# Side-chain changes at the interface of a nanobody and a GIY-YIG domain-containing protein

The starting design is a 121-residue nanobody (VHH) that sits against a GIY-YIG domain-containing protein, using all three CDRs and part of its framework. Structures and effects on binding alike come from computational prediction, and none has been measured.

Target sequence: MKEKQNVTYILQCSDGTLYTGWTNNLEKRLERHNAGQGAKYTRGRGPVKLMYMEEHETRQEAMQREAWIKKLTRKEKEALIHGQASVIK

Starting design: QVQLQESGGGLVQPGGSLRLSCAASGRTSDIFSVSWFRQAPGKEREFVAVANLLGGGTFYADSVQGRFTVSRDDAKNTVYLQMNSLKPEDTAVYYCAIRLRRRGPYEPDYWGQGTQVTVSS

Backbone model:
């Protein structure tokens, strides 16, 4: 995929915890997380698995969505992952 | 458009196993994930499992964790749900559903017609 991306995502870390981020290149971002070169939180908690993604037209939309998802509870993030986003408040 | 066809349902005794299939056809290149849901009579449709086709993530409802496993055959655009140690409480119509890579919050974009699973002695 060579198209410009603006992606908000949720990862599951090796300890079972969830991490939310955004990126302009999802494949490279996943590689960096799994190489221990991702976010501070995910270092030492690899390997990570992609659980959820949303594509957006702009960086601003992806970042806004990331901020919103970071405020969700664990159960609400699970609802996004399950495809049950309509149950979130 | 994407078309989904479930198969593999049937009648099985408690403790038995079934393997459900969800075959996708049409414009499948944008599929992000395949999920399984189930709906028992008189109940709301509930989440069972999801397989993420990018990055390999899987997730299971607590009620099926350790008993059900999702797997996939990318060449056939098919996802499987292996159901072991089945209980009467697993009786339901099972649906596969897909989410496409798209903007905004993801609800399933397409649903299959469902396959009946009945666990009864």
């Amino acid at each position: 995929m060579k198209e410009k991306q603006n992606v908000t995502y949720i990862l599951q870390c090796s300890d079972g915890t969830l991490y939310t981020g955004w990126t302009n290149n999802l494949e490279k971002r996943l590689e960096r997380h799994n190489a221990g070169q991702g976010a501070k939180y995910t270092r030492g908690r690899g390997p990570v698995k992609l659980m959820y993604m949303e594509e957006h037209e702009t960086r601003q939309e992806a970042m806004q969505r990331e901020a919103w998802i970071k405020k969700l509870t664990r159960k609400e993030k699970e609802a996004l992952i399950h495809g049950q986003a309509s149950v979130i408040k | 458009q994407v078309q989904l066809q479930e198969s593999g349902g049937g009648l099985v005794q408690p403790g038995g196993s079934l393997r459900l299939s969800c075959a996708a056809s049409g414009r499948t290149s944008d599929i992000f994930s395949v999920s399984w849901f189930r709906q028992a009579p008189g109940k709301e449709r509930e989440f069972v499992a999801v397989a993420n086709l990018l990055g390999g993530g899987t997730f299971y409802a607590d009620s099926v964790q350790g008993r059900f496993t999702v797997s996939r055959d990318d060449a056939k655009n098919t996802v499987y749900l292996q159901m072991n140690s089945l209980k009467p409480e697993d009786t339901a119509v099972y649906y596969c559903a897909i989410r496409l890579r798209r903007r905004g919050p993801y609800e399933p974009d397409y649903w299959g017609q469902g396959t009946q699973v009945t666990v009864s002695s």

Residues are numbered sequentially along each chain, without an antibody numbering scheme. The binder's CDR1 and CDR2 meet a target strand: F32 lies against the target's L50, Y52 and M53, and N52 hydrogen-bonds to the backbone of L50. Binder F59 covers the target's M51 and the helical residues E78, I81 and H82, while framework residues F37 and F47 touch target Q84 and H82, respectively. In CDR3, R99 bonds to the backbone of target L80 and I81, and R103 forms a salt bridge with target E57. Each mutant is made from, and compared with, the working design, meaning the best one so far.

## 1. G55S

With G55S, predicted affinity for the target is maintained. The CDR2 glycine only grazes the target's K49 and L50, whereas serine rests against both and hydrogen-bonds to the L50 backbone. Binder F32 also gains contact with target M51. A small polar side chain evidently fits, but the added contacts bring no clear advantage, and the starting design remains the working design.

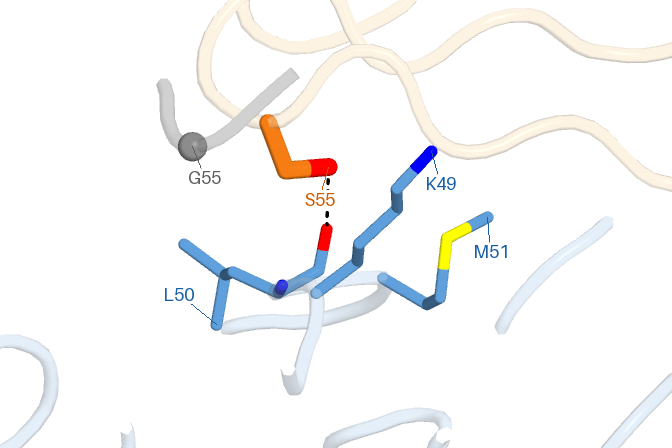
G55S beside target K49, L50 and M51, with the old side chain in gray, the new one in orange and the target's residues in blue. In every panel, a dashed line is a polar contact in that particular model; the text counts only contacts that most of the models share.

## 2. F32Y and Y106L

When F32Y and Y106L are made together, predicted binding goes up. In CDR1, phenylalanine lies across target L50, Y52 and M53; tyrosine concentrates on M53 and adds a hydrogen bond to its backbone. In CDR3, leucine keeps the main-chain hydrogen bond to target Y52 but gives up the old tyrosine's contact with M53. Binder R101 also leaves M53, and binder G104 gains a backbone bond with target E55.

Tyrosine can offer both a ring and a hydroxyl to the edge of a strand, though this mutant cannot apportion credit between the changes. Both are carried forward.

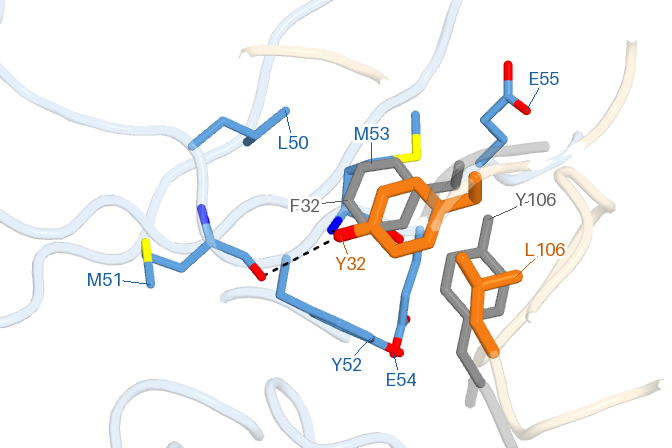
F32Y and Y106L with the target stretch from L50 to E55.

## 3. N52T

N52T emerges as a gain for predicted binding. The CDR2 asparagine bonds to the backbone of target L50 and M51. Threonine keeps the bond to L50 and makes a packing contact with M51, which suggests that a compact side chain bearing a hydroxyl and a methyl group suits this partly polar, partly hydrophobic spot.

The surroundings shift as well. Binder Y32 settles against target Y52 and loses its bond to M53, while binder L54 reaches target L26 and E27. In CDR3, R101 loses a salt bridge to target E55, and P105 leaves target E54. The threonine joins the working design.

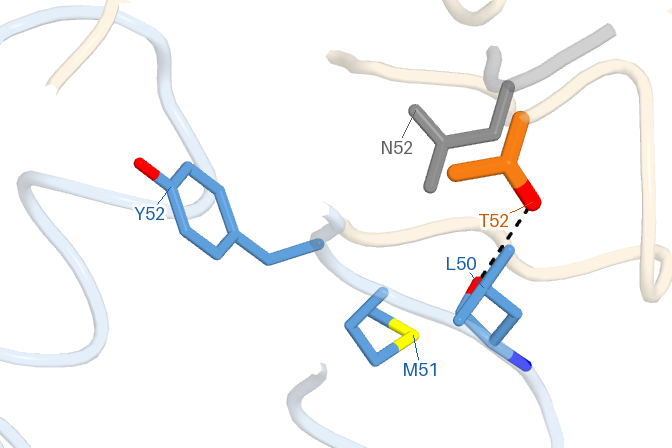
N52T next to target L50, M51 and Y52.

## 4. G57A

With G57A, predicted affinity is severely worsened. The CDR2 glycine lightly brushes target K49, L50 and M51, and the alanine mutant cannot be placed reliably on the target, so there are no new contacts to interpret. Since only a methyl group is added, the loop may lack room here, or may need a backbone conformation that glycine adopts most easily. Glycine is retained.

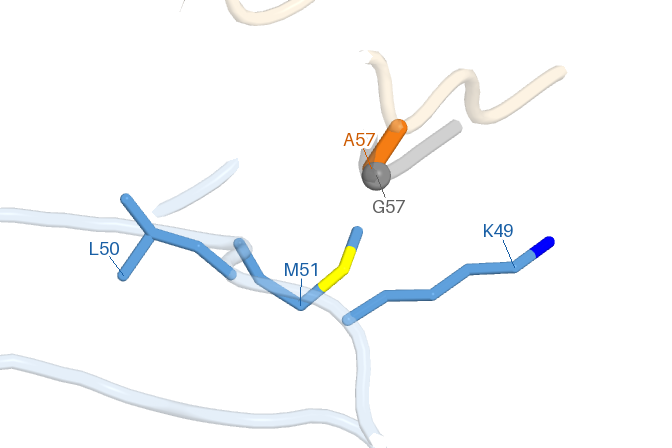
G57A near target K49, L50 and M51.

## 5. L54F and L100R

For the pair L54F and L100R, predicted binding rises. In CDR2, leucine touches target L26, E27 and L50; phenylalanine keeps L26 and L50 and trades the acidic E27 for M53, giving the ring a wholly hydrophobic set of partners. Position 100, in CDR3, makes no lasting target contact as leucine or arginine. New main-chain hydrogen bonds join binder G57 to target L50 and binder R101 to target E55, against which R101 also packs.

The ring offers the more visible explanation, but an indirect effect of the arginine on CDR3 cannot be excluded. Both changes are kept.

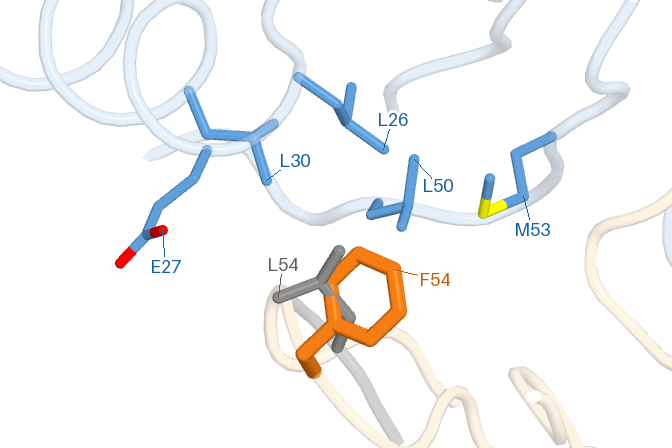
L54F among target L26, E27, L30, L50 and M53.

## 6. R101E

R101E amounts to a heavy loss for predicted binding. In the working design, this CDR3 arginine lies along target M53 and E55 and pairs with E55 through the backbone. The glutamate mutant yields no trustworthy arrangement of the complex. A likely reason is repulsion, since the change puts a negative charge beside the target's acidic E54, E55 and E57. Arginine stays.

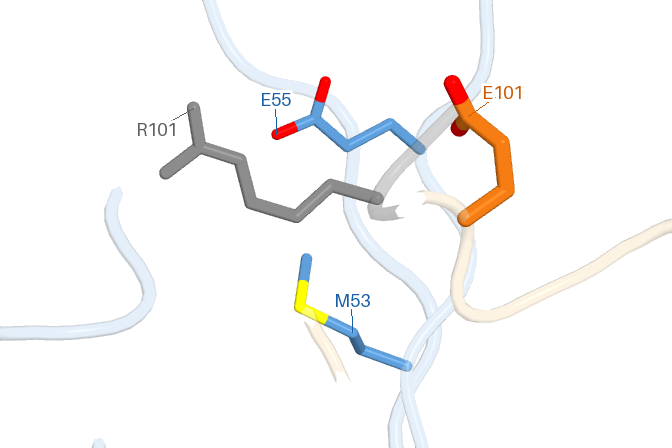
R101E, laid onto the working design's pose, with target M53 and E55.

## 7. I98P

With I98P, predicted affinity for the target is improved. Neither residue makes sustained contact with the target from this position at the start of CDR3. Farther along the loop, binder R103 gains contacts with target E54 and R65. Binder T52 no longer packs against target L50, E107 loses a hydrogen bond to target S86, and P108 leaves target G83.

These exchanges do not clearly explain the result. Proline restricts the backbone and may bias the loop toward a favorable shape. It enters the working design.

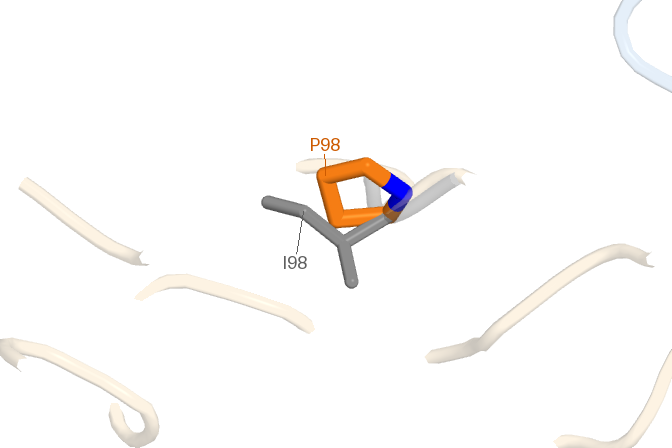
I98P, with no target residue close enough to be drawn.

## 8. G57D and F59G

When G57D is combined with F59G, predicted binding drops sharply. Before these CDR2 changes, G57 shares a backbone hydrogen bond with target L50, and F59 covers target M51, E78, I81 and H82. Afterwards, the binder has no dependable placement.

Aspartate adds bulk and charge where even alanine is poorly tolerated, while glycine removes an entire ring from the interface. Either could be damaging, and their effects cannot be separated. Neither is kept.

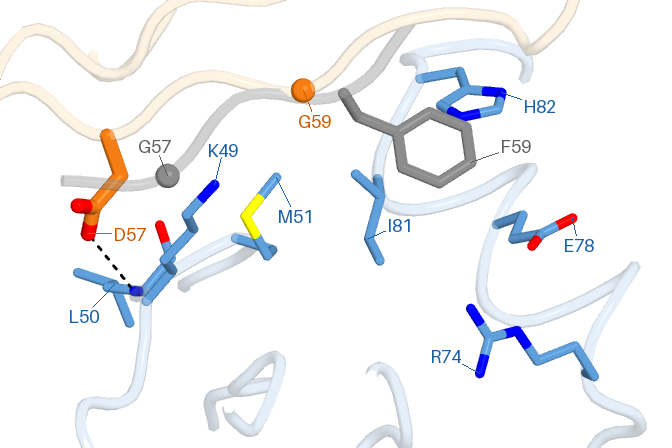
G57D and F59G facing target K49, L50, M51, R74, E78, I81 and H82.

## 9. E107S

E107S proves essentially neutral for predicted binding. By this stage the CDR3 glutamate has only a glancing contact with target G83, and serine does the same. The side chain appears too peripheral for its charge or length to matter much, and the working design is unchanged.

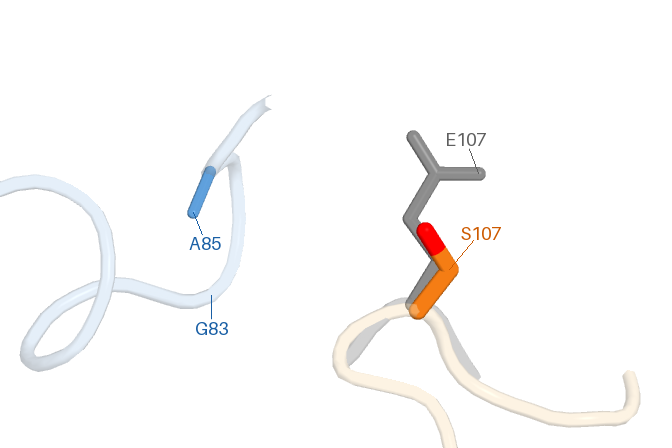
E107S near target G83 and A85.

## 10. T52K

With T52K, predicted affinity is greatly reduced. Threonine bonds to the backbone of target L50 and nestles against M51, whereas the lysine mutant gives no credible bound structure. A long, charged side chain is probably hard to accommodate where CDR2 approaches the strand so closely. Threonine is retained.

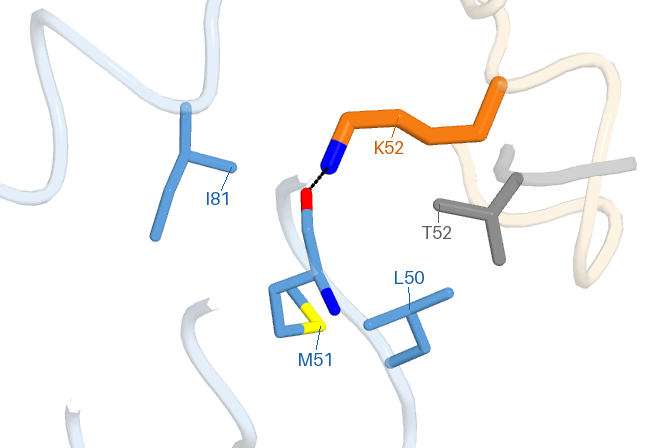
T52K with target L50, M51 and I81.

## 11. F59L

On making F59L, predicted binding stays about level. Phenylalanine sits firmly against target M51, E78, I81 and H82, and leucine reaches the same residues only lightly. An aromatic ring therefore seems dispensable, at least when a sizeable hydrophobic side chain replaces it. With no clear gain, the working design keeps phenylalanine.

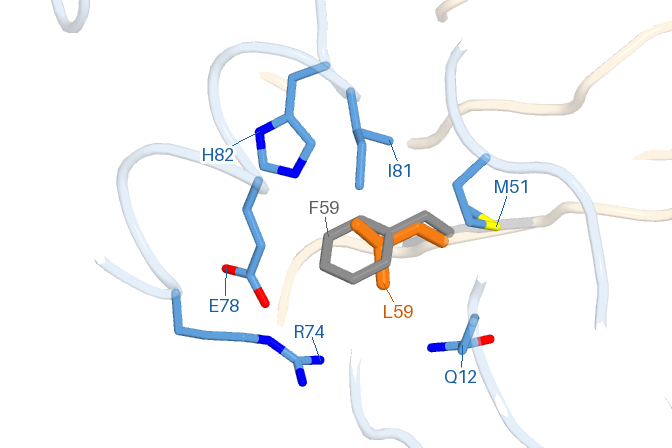
F59L opposite target M51, E78, I81 and H82, with Q12 and R74 also drawn.

## 12. T52E

T52E represents a major loss for predicted binding. It removes the threonine that bonds to target L50 and touches M51, and the mutant cannot be positioned with confidence. Since lysine and glutamate fare alike despite opposite charges, the likely difficulty is length, or the burial of a charge of either sign. The shorter, neutral asparagine and threonine both fit. The change is discarded.

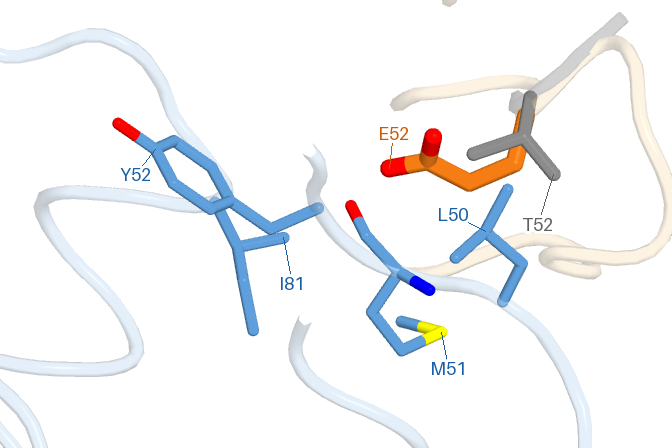
T52E, laid onto the working design's pose, with target L50, M51, Y52 and I81.

## 13. G55L

With G55L, predicted affinity for the target is worsened. Leucine preserves the glycine's backbone hydrogen bond with target L50 and adds contact with the helical target residue L30, so the contacts alone do not account for the decline. Given that serine is tolerated in the starting design, a bulky side chain may crowd or strain this part of CDR2. Glycine stays.

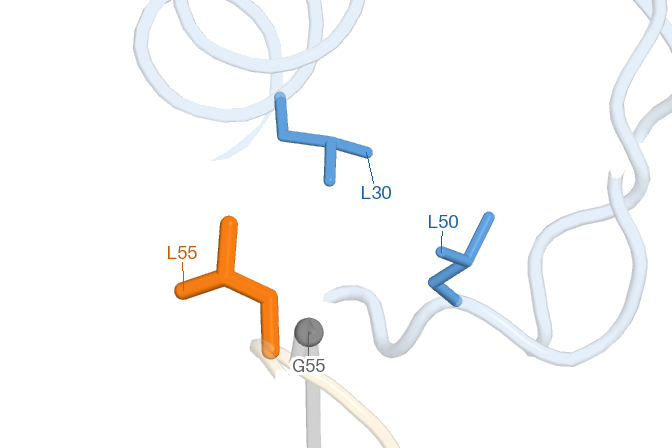
G55L with target L30 and L50.

## 14. Y32F and E107S

For Y32F together with E107S, predicted binding goes down. Tyrosine rests on target Y52 and M53, and phenylalanine extends this contact to L50 and M51. Serine at binder position 107 skims target Q84 and A85 as well as G83. Binder S35 gains a bond to the backbone of target H82, and binder R99 meets target Y52.

Because E107S alone is neutral, suspicion falls on the lost tyrosine hydroxyl, despite the broader contact. Neither change is adopted.

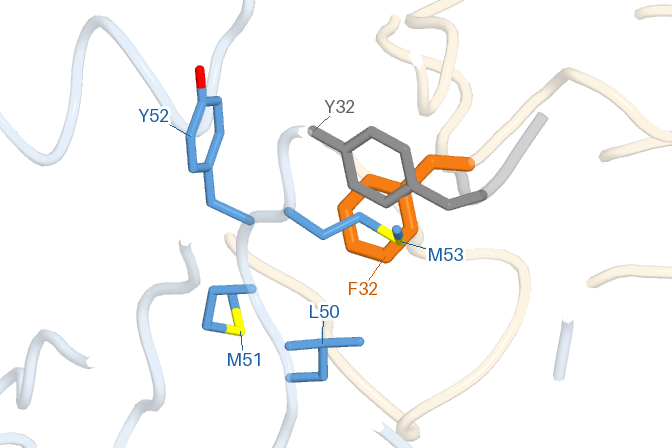
Y32F against target L50, M51, Y52 and M53.

## 15. Y32F

Y32F on its own is a loss for predicted binding. The ring again spreads from target Y52 and M53 to L50 and M51, and binder S35 again bonds to target H82. This isolates a preference for tyrosine in the present background, which the contacts do not explain, since the working design shows no hydrogen bond from Y32 to the target. The hydroxyl may help orient the ring or neighboring loops. Tyrosine is kept.

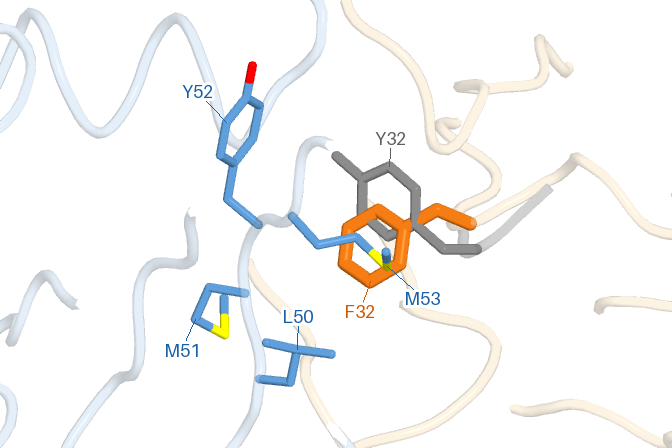
Y32F with the target strand from L50 to M53.

## 16. Y32R and G55L

With Y32R and G55L, predicted affinity is drastically worsened. The working design has Y32 against target Y52 and M53, and G55 bonded through its backbone to target L50; the mutant has no convincing binding mode. The decline exceeds that from G55L alone, which suggests an added cost from putting a flexible, charged side chain on a largely hydrophobic surface, although Y32R is not tested separately. Both changes are set aside.

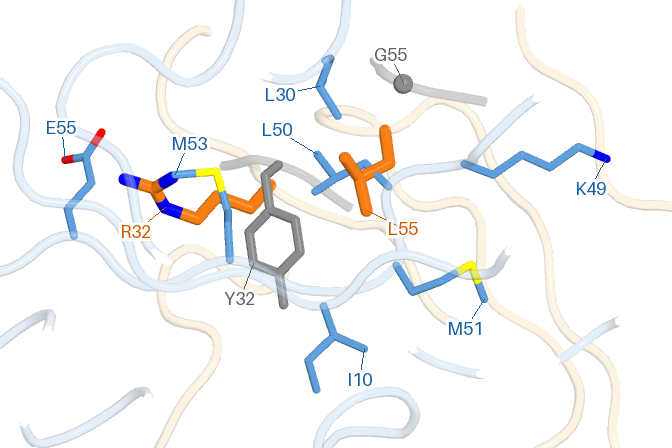
Y32R and G55L, laid onto the working design's pose, with target residues including L30, L50, M51, M53 and E55.

## 17. R99N

On making R99N, predicted binding goes up. The CDR3 arginine bonds to the backbone of target L80, whereas asparagine lies against target G83 and bonds to the backbone of Q84. Binder S35 gains a bond to the backbone of target H82, and A97 meets target Q84. Binder R103 loses contact with target H56 but forms a salt bridge with E54. The shorter, neutral side chain may let the binder settle closer to this target loop. The change is carried forward.

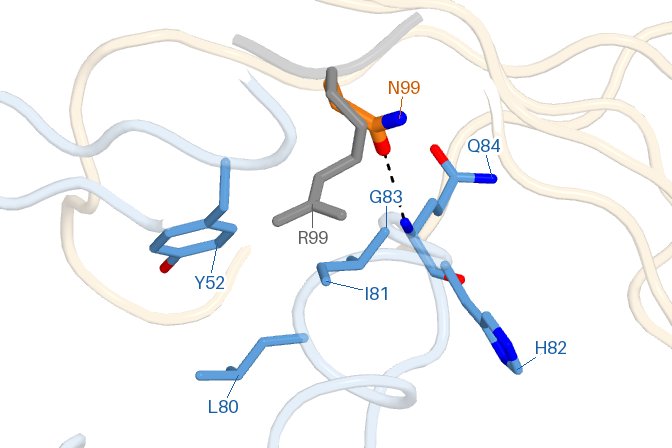
R99N with target Y52 and the stretch from L80 to Q84.

## The final design and the target's preferences

The best design overall is the last mutant, which carries F32Y, N52T, L54F, I98P, R99N, L100R and Y106L. Its interface is modelled with confidence, and it is predicted to bind far better than the starting design.

Final design: QVQLQESGGGLVQPGGSLRLSCAASGRTSDIYSVSWFRQAPGKEREFVAVATLFGGGTFYADSVQGRFTVSRDDAKNTVYLQMNSLKPEDTAVYYCAPNRRRRGPLEPDYWGQGTQVTVSS

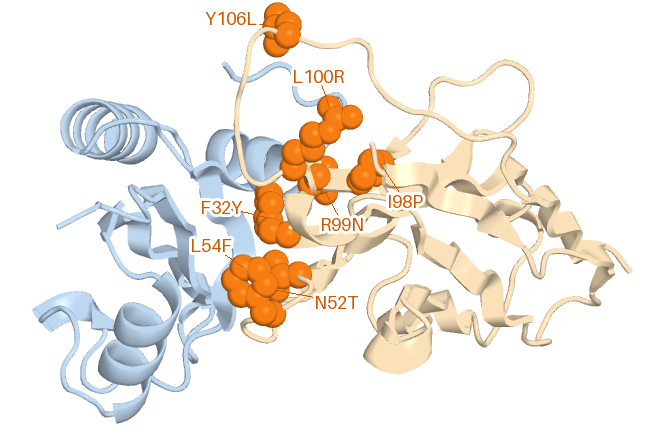
The final complex, with the target in pale blue, the binder in pale orange and the side chains that differ from the start as orange spheres.

The predictions favor a close fit to the target strand from L50 to E55. Binder T52, G55 and G57 all hydrogen-bond to the backbone of target L50, and these positions do best when small: threonine at 52, glycine at 57, and glycine or perhaps serine at 55. Around them, tyrosine at binder position 32 covers target Y52 and M53. Phenylalanine at 54, introduced only alongside L100R, meets target L26, L50 and M53. Position 59 accepts phenylalanine or leucine opposite target M51, E78, I81 and H82.

In CDR3, the modelled interface sets R101, R102 and R103 against the acidic target residues E54, E55 and E57, although R103 also comes near the like-charged target R65. Proline is favored at binder position 98 and asparagine at 99, while 107 tolerates glutamate or serine. Target H82 is held by binder S35 and F47, and target Q84 by binder A97, N99, D109, Y110 and W111.

The predictions disfavor long charged residues at binder position 52, even a methyl group at 57, leucine at 55, glutamate at 101 and removal of the hydroxyl at 32, even where such a change widens the contact with the target.